Variants of an antibody Fv against regulator of microtubule dynamics protein 1

The target was regulator of microtubule dynamics protein 1 from Strongyloidea, or possibly one domain of it: METTIKQFAVVEIGGGNDIGSSESISDPAILKRSPSPTERLGWLYRAALTCYNEGCSEDIESNRLHWLRKARDYALEAHELEPTDVEVLSLLCSSTGKLAEDSSSLDKVKYGFEFQKYLDRAIALRADSYEFLHMRGRFQYQVLFQSN

The starting Fv, with VH and VL each numbered sequentially: VH: EVQLQESGPSLVKPSQTLSLTCSVTGDSVTSQLRSWIRKFPGNKLEYMGYIGQTGRLAYHPSLKSRISITRDTSKNQHYLQLSSVTTEDTATYYCANLDLDYWGEGTLVTVSA VL: DIVLTQSPATLSVTPGDSVSLSCRASQSVKLLLHWYQQKSHESPRLLIKYVSTLASGIPSRFSGSGSGTDFTLSINSVETEDFGMYFCQQSMGPIGTFGGGTKLEIK

Predicted structure:
């Protein structure tokens, strides 16, 4: 679970671990200079993807939600760095969408609104994307047929 | 309901630093990207910059040397500082969300001797 | 560096007229183009997001169209409360830019 995340290491850019941190940024073997914006974007995307994959394979709900929240956090930072990167937006939509499905109460509502917001941006960038349009249709079906 | 309210001095002297506060109610200051926009006499709007949910900053290139946007989570506020102001910085200043779907009421700041 | 040019600068109309306001971008902004209304002594209000999606509470007499570099805000049968300033805004980069505005005024 956590071994893959350590390899891509928020450690090179920032802290991450069991929840807070694992491989320290002070590890002298990891980082000798500040990353360029392009290097940071690539690292954030890979970290988000790793966390997302760990979350999707996790059977224990609290652990799954924890990984998915980390995936969303890394993807959000990447999106704020490069707002027109559609691969980042795809991962942000996937992370917030799954969080909305798996969360309860106020968190479900929060992540649902985030999902819609990021999906609107994604469709504005790639209006003919089958992937994004499918996400929109699936979400609308769930909202329509979930308990009132 | 989310509400945004600007506060700060209405008059600032040239060369001083303009400091404004945006108070956020009904939402956490970190739950959305927080922006500053100003409207000049003559109805021209300028997007000055923002602080993101993750704390990432972005500034209009023409302001980058003079602008600072910060936030205080404990007070649920975010702030604008603009240094070395001139009379050309006279404007109505608004705080808003990134989507610009929630705007404060705006506060007129006049830069004059 | 994306410049948005709005035209006309001023549009004088009689209530009941239908009007179109133009926004032209210096380079493609795809569908990341939004419209705002600002009446005298009020804050700007989001009218339309992503070219054609009406914001919550906006009357259906407002509509938007376009893509890439050429965009249009249309008002079908202008009402007296519609007079004021209209701005387009693009969100391609971290810092979005606004157009210079179109003033819609009573003839």
């Amino acid at each position: 679970m956590e071994t893959t995340i350590k390899q891509f290491a928020v450690v090179e850019i920032g802290g991450g671990n069991d929840i807070g941190s694992s491989e320290s940024i002070s590890d002298p073997a990891i980082l000798k200079r500040s990353p360029s914006p392009t290097e940071r974007l690539g690292w954030l995307y890979r970290a988000a993807l790793t966390c997302y994959n760990e979350g999707c394979s996790e059977d224990i709900e609290s652990n799954r939600l924890h990984w998915l929240r980390k995936a969303r956090d890394y993807a959000l930072e990447a999106h704020e760095l490069e707002p027109t990167d559609v691969e980042v937006l795809s991962l942000l939509c996937s992370s917030t969408g799954k969080l909305a499905e798996d969360s309860s109460s106020l968190d479900k509502v929060k992540y649902g609104f985030e999902f819609q917001k990021y999906l609107d941006r994604a469709i504005a960038l790639r209006a003919d994307s089958y992937e994004f349009l499918h996400m929109r249709g699936r979400f609308q079906y769930q909202v329509l047929f979930q308990s009132n | 309901e989310v509400q945004l309210q600007e506060s700060g001095p209405s008059l600032v002297k040239p060369s001083q630093t303009l400091s404004l506060t945006c108070s956020v109610t009904g939402d956490s200051v970190t739950s959305q990207l927080r922006s500053w926009i100003r409207k000049f006499p003559g109805n021209k709007l300028e997007y000055m910059g923002y602080i993101g949910q993750t704390g990432r900053l972005a500034y209009h290139p023409s302001l980058k040397s003079r602008i600072s946007i910060t936030r205080d989570t404990s007070k649920n506020q975010h702030y604008l500082q603009l240094s070395s102001v001139t009379t050309e910085d006279t404007a109505t200043y608004y705080c808003a969300n990134l989507d610009l779907d929630y705007w404060g009421e705006g506060t007129l700041v006049t830069v004059s001797a | 560096d994306i410049v948005l040019t709005q035209s006309p600068a001023t549009l004088s109309v009689t209530p009941g007229d239908s009007v179109s306001l133009s926004c032209r971008a210096s380079q493609s902004v795809k569908l990341l183009l939004h419209w705002y209304q600002q009446k005298s002594h009020e804050s700007p209000r989001l009218l339309i997001k992503y070219v054609s999606t009406l914001a919550s509470g906006i009357p259906s007499r407002f509509s938007g169209s376009g893509s890439g570099t050429d965009f249009t805000l249309s008002i079908n049968s202008v009402e007296t409360e519609d007079f004021g300033m209209y701005f387009c805004q693009q969100s391609m980069g971290p810092i979005g830019t606004f157009g210079g505005g179109t003033k819609l005024e009573i003839k």

All structures and effects on binding were computed by a predictive model, not measured.

1. VH Arg56, in CDR-H2, was changed to Ile. The arginine had formed a salt bridge with target Glu77 and rested against Glu80 and Leu81, but it also lay near the target's Arg40. The change was predicted to help binding greatly, and this mutant became the parent sequence. Isoleucine lay against target Glu77, Glu80 and Leu81. Covering that surface without repelling Arg40 was probably worth more than the salt bridge.

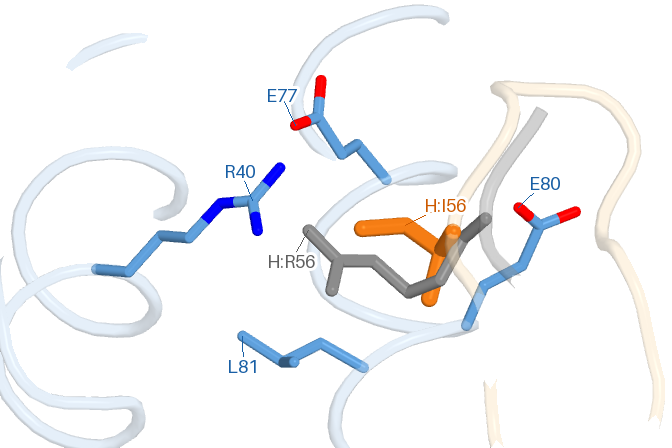
VH Arg56 to Ile beside target Arg40, Glu77, Glu80 and Leu81, with the old side chain gray, the new one orange and target residues blue. Here and below, any dashes link polar atoms that lie close in one sampled model; the text follows the consensus of the predictions, so the two can differ.

2. VH Leu98 to Glu was paired with VL Pro94 to Arg. The leucine, in CDR-H3, had made no lasting contact, while the proline, in CDR-L3, had touched target Pro83. If tested, this mutant was expected to come out far ahead of the parent sequence, and both changes were kept. VH Glu98 formed salt bridges with target Lys117 and Arg121, and VL Arg94 stayed against Pro83. Elsewhere, VH Gln53 gained a hydrogen bond to target Arg72, and VL Met92 met target Thr84 and Leu125. Pairing an acid with the basic patch seemed the likeliest explanation, though neither change was tried alone.

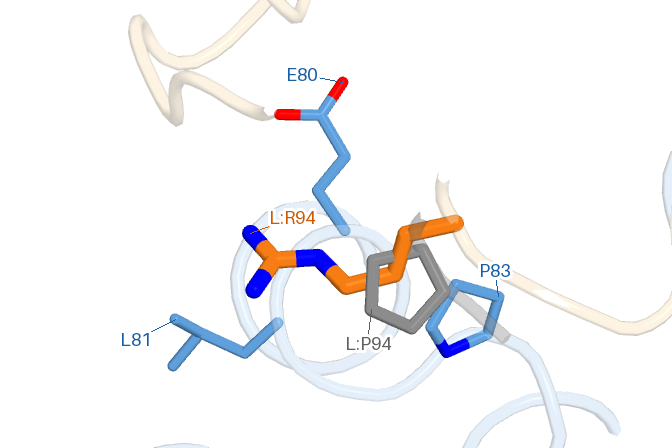
VL Pro94 to Arg, with target Glu80, Leu81 and Pro83.

3. VH Gly52, which had only grazed target Glu80, was changed to Met. Compared with the parent sequence, this produced much looser predicted binding. Methionine settled against Glu80, but neighbouring VH Gln53 lost its hydrogen bond to target Arg72 and its contact with Leu76. There was probably no room for a large side chain without disturbing CDR-H2.

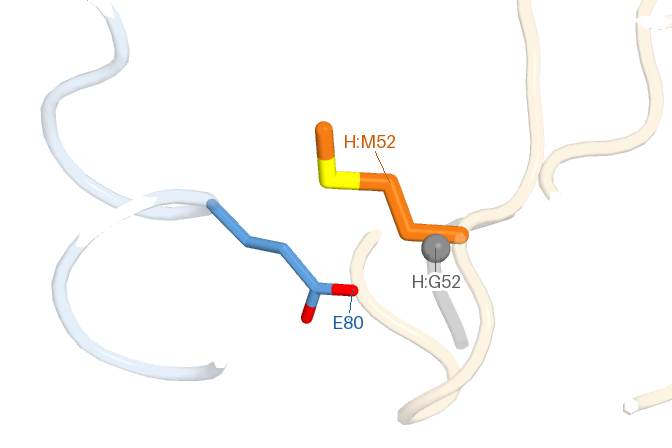
VH Gly52 to Met, with target Glu80.

4. VL Leu31, in CDR-L1, was changed to Tyr. It had leaned on target Ala124, their backbones joined by a hydrogen bond. The change was computed to be about neutral for binding and was not kept. Tyrosine preserved both interactions and also reached target Ala127. The backbone bond apparently tolerated a larger side chain, and the extra reach added little.

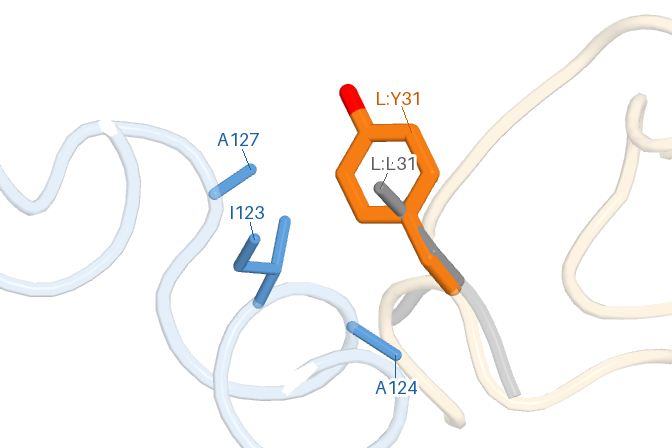
VL Leu31 to Tyr, with target Ile123, Ala124 and Ala127.

5. VH Gln53 to Trp came with VL Leu32 to Phe. The glutamine had hydrogen-bonded to target Arg72, touched Leu76 and made a backbone hydrogen bond to Glu80; the leucine had covered target Ala124 and Leu125. The mutant was expected to come out behind the parent sequence. VH Trp53 lay against target Asp73 and Leu76 and kept the Glu80 bond, but not the one to Arg72. VL Phe32 reached target Arg121, while VL Leu31 lost its backbone bond to Ala124. Either ring may have cost more in hydrogen bonding than it returned in contact.

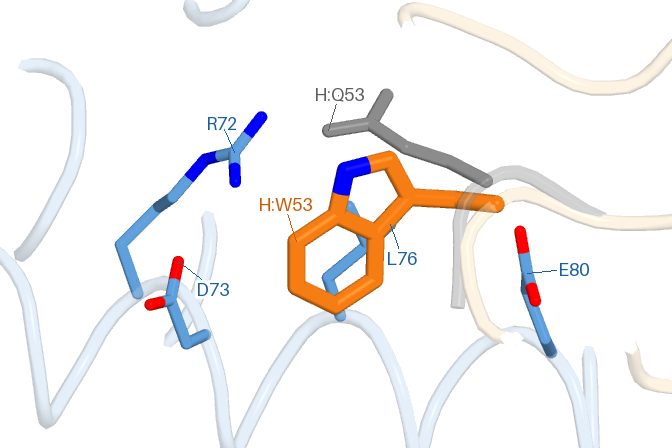
VH Gln53 to Trp, with target Arg72, Asp73, Leu76 and Glu80.

6. VH Gln53 was changed to Leu and VH Thr54 to His. Beside the glutamine and its link to target Arg72, the threonine had nestled among target Leu76, Glu77 and Glu80, bonding to Glu80 through both backbone and side chain. Together the changes gave looser modelled binding than the parent sequence. The backbone bonds survived, but the side-chain bonds to Arg72 and Glu80 were gone, suggesting that the amide, the hydroxyl or both had been useful.

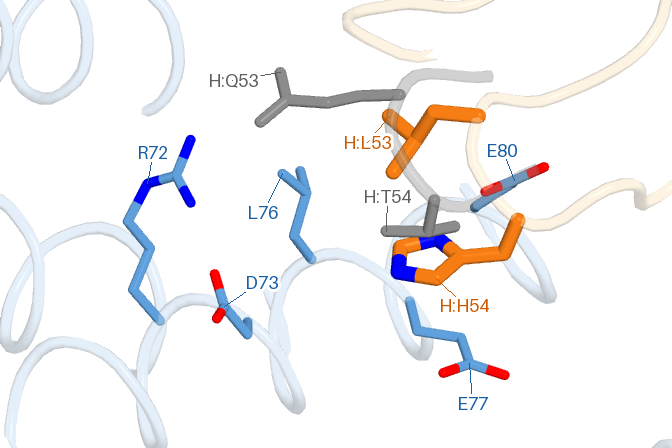
VH Gln53 to Leu and Thr54 to His, with target Arg72, Asp73, Leu76, Glu77 and Glu80.

7. VL Leu31 and Leu32, which between them had covered target Ala124 and Leu125, were both changed to Ile. The pair was predicted to be roughly neutral for binding, and the parent sequence stayed. The isoleucines covered the same residues. The backbone bond to Ala124 disappeared, as did the contact of VL Met92 with target Thr84, but VL Lys30 gained a hydrogen bond to the Leu125 backbone. These differences may have cancelled.

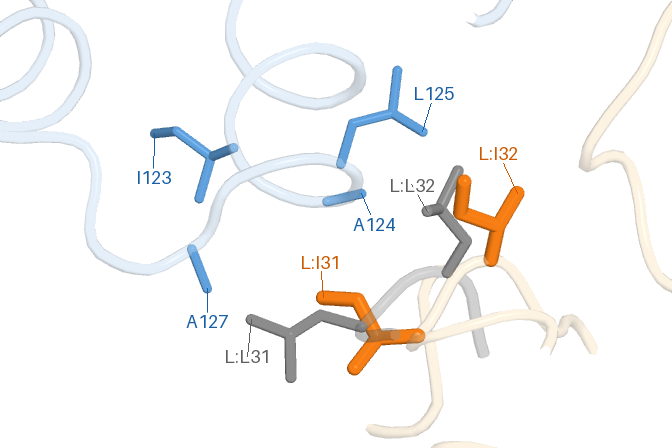
VL Leu31 to Ile and Leu32 to Ile, with target Ile123, Ala124, Leu125 and Ala127.

8. VH Thr54 to Leu was combined with VH Asp99 to Pro. The threonine had hydrogen-bonded to target Glu80, and the aspartate, in CDR-H3, had formed a salt bridge with target Arg121. The prediction put this mutant far behind the parent sequence. It could not be placed reliably on the target, so no new contacts could be read. Removing those polar groups, or constraining CDR-H3 with proline, could have been responsible.

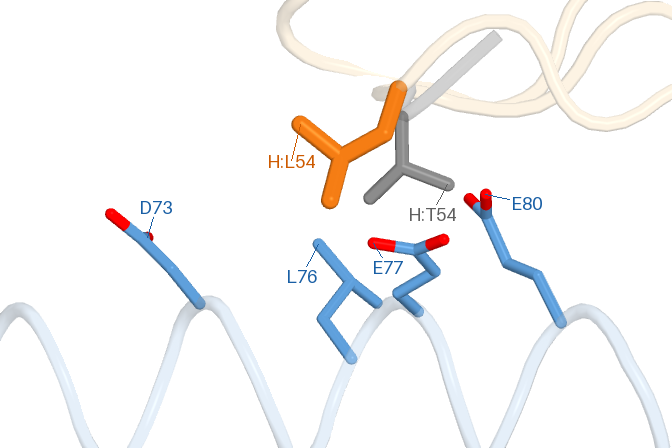
VH Thr54 to Leu, laid onto the parent's pose, with target Asp73, Leu76, Glu77 and Glu80.

9. VL Leu31 was changed to Val and VL Leu32 to Phe, again over target Ala124 and Leu125. Relative to the parent sequence, this produced far looser computed binding. Both side chains still met that patch, but the backbone bond to Ala124 was lost. VL Lys30 also came away from Leu125, and VL Met92 from target Thr84 and Leu125. Both mutants carrying VL Phe32 had fallen behind, so the ring may have fitted poorly, although it was never examined alone.

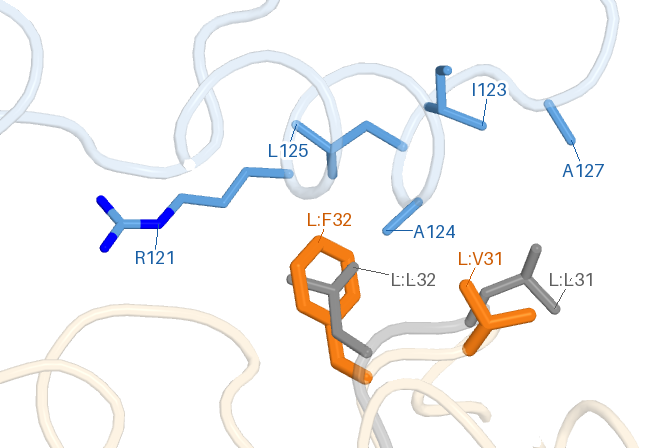
VL Leu31 to Val and Leu32 to Phe, with target Arg121, Ile123, Ala124, Leu125 and Ala127.

10. VH Thr54 to Trp was paired with VL Lys49 to Arg. The threonine had bonded to target Glu80, whereas the lysine, a framework residue, had only brushed target Asp120. These changes were predicted to hurt binding. VH Trp54 spread across target Asp73, Leu76, Glu77 and Glu80 without the threonine's hydrogen bonds, and VH Gln53 lost hold of target Arg72 and Leu76. VL Arg49 found no stable partner. The disruption in CDR-H2 looked the more plausible cause.

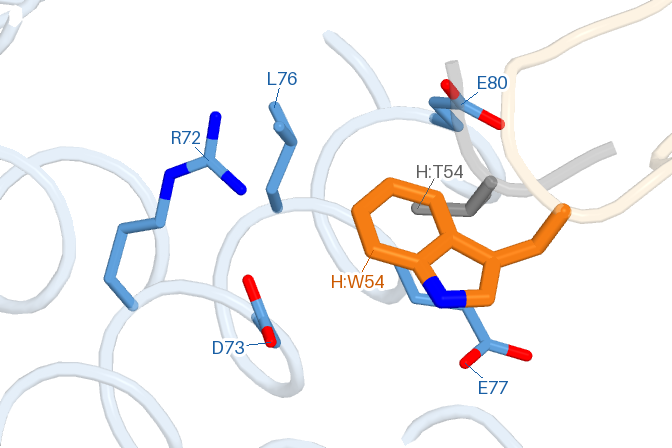
VH Thr54 to Trp, with target Arg72, Asp73, Leu76, Glu77 and Glu80.

11. VH Tyr50 was changed to Lys and VH Gly52 to His. Both had been in marginal contact with target Glu80. If tested, the mutant was expected to trail the parent sequence by a wide margin. VH Lys50 formed a salt bridge with Glu80, and VH His52 bonded to the target's Leu76 backbone while touching Leu76, Glu77 and Glu80. However, VH Gln53 lost its bond to target Arg72, and VH Thr54 lost its Leu76 contact and backbone bond to Glu80. As with methionine, filling the space at VH position 52 seemed to unseat its neighbours.

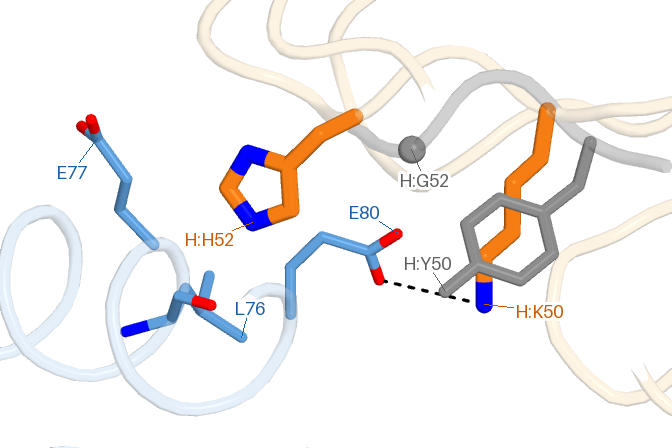
VH Tyr50 to Lys and Gly52 to His, with target Leu76, Glu77 and Glu80.

12. VH Tyr50 to Arg came with VL Arg94 to Ser. The tyrosine had scarcely reached target Glu80, and the arginine had rested on target Pro83. Compared with the parent sequence, the pair produced tighter predicted binding, and both changes were carried forward. VH Arg50 hydrogen-bonded to the Glu80 backbone, while VL Ser94 only skimmed target Glu80, Leu81 and Pro83. The gain could have come from the new bond, from less bulk at VL position 94, or from both.

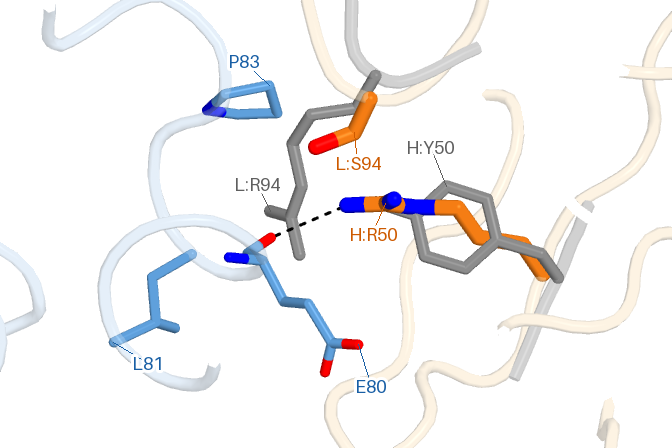
VH Tyr50 to Arg and VL Arg94 to Ser, with target Glu80, Leu81 and Pro83.

13. VH Gly52, at the edge of target Glu80, was changed to Tyr, and VH Asp99, salt-bridged to target Arg121, to Leu. The changes were computed to hurt binding severely. Tyrosine pressed against Glu80, leucine made no persistent contact, and the Fv shifted on the target. VH Arg50 and Gln53 lost their bonds to target Glu80 and Arg72, respectively, and VH Ile56 left target Glu77. Crowding and the missing salt bridge may both have contributed.

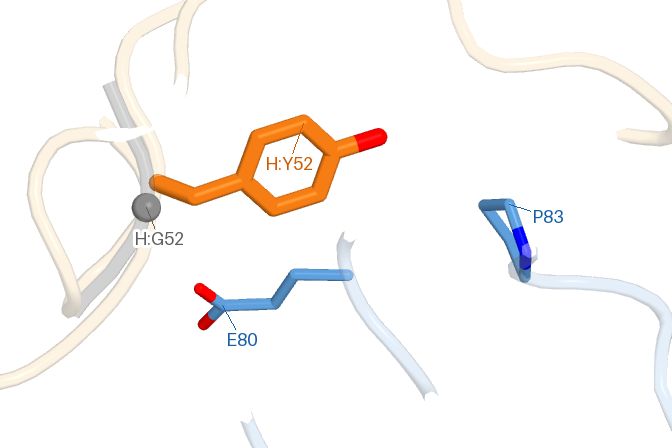
VH Gly52 to Tyr, with target Glu80 and Pro83.

14. VL Met92, which had lain against target Thr84, was changed to Tyr. This mutant was expected to come out about level with the parent sequence and was not kept. Tyrosine touched both Thr84 and target Leu125, but VH Arg50 lost its bond to the target's Glu80 backbone, perhaps offsetting the added contact.

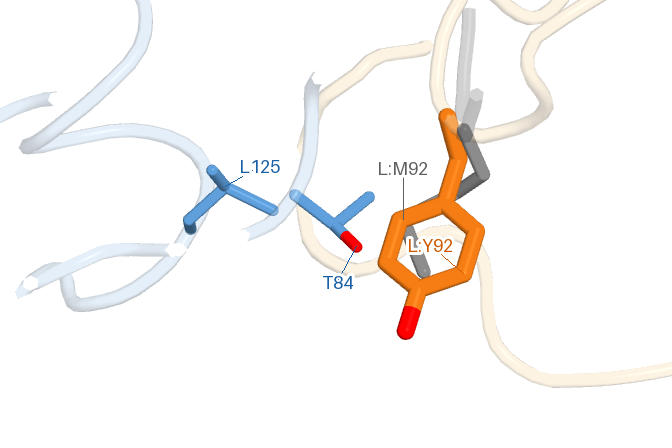
VL Met92 to Tyr, with target Thr84 and Leu125.

The best design was mutant 12, which differed from the start by VH Tyr50 to Arg, Arg56 to Ile and Leu98 to Glu, and VL Pro94 to Ser. Its interface was modelled with confidence, and its predicted binding was far better than that of the starting Fv.

Its sequence was: VH: EVQLQESGPSLVKPSQTLSLTCSVTGDSVTSQLRSWIRKFPGNKLEYMGRIGQTGILAYHPSLKSRISITRDTSKNQHYLQLSSVTTEDTATYYCANEDLDYWGEGTLVTVSA VL: DIVLTQSPATLSVTPGDSVSLSCRASQSVKLLLHWYQQKSHESPRLLIKYVSTLASGIPSRFSGSGSGTDFTLSINSVETEDFGMYFCQQSMGSIGTFGGGTKLEIK

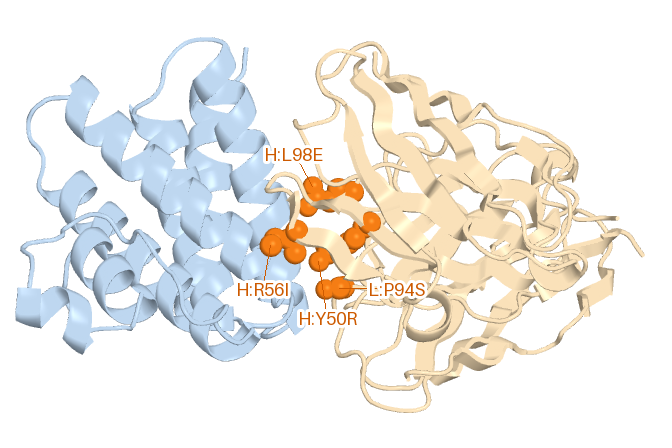
The whole final complex, with the target pale blue, the Fv pale orange and side chains that differ from the start as orange spheres.

Along the target helix from Arg72 to Leu81, the predictions favored a closely fitting CDR-H2. That meant glycine at VH position 52, the amide of VH Gln53 for target Arg72, the small hydroxyl side chain of VH Thr54 for target Glu80, and a nonpolar residue at VH position 56. VH Arg50, which reached the Glu80 backbone, was favored in company with the small VL Ser94. On the helix bearing target Lys117 and Arg121, they favored acids at VH positions 98 and 99, with aliphatic cover for target Ala124 and Leu125 from VL position 32. VL Tyr50 also lay along that helix but was never varied, while VL positions 31 and 92 accepted tyrosine without clear gain.

The predictions went against arginine near target Arg40, bulk at VH position 52, and mutants that replaced VH Gln53, Thr54 or Asp99 or introduced VL Phe32, although the evidence on those last residues came only from paired changes. Added contact generally did not pay when existing hydrogen bonds were lost with it.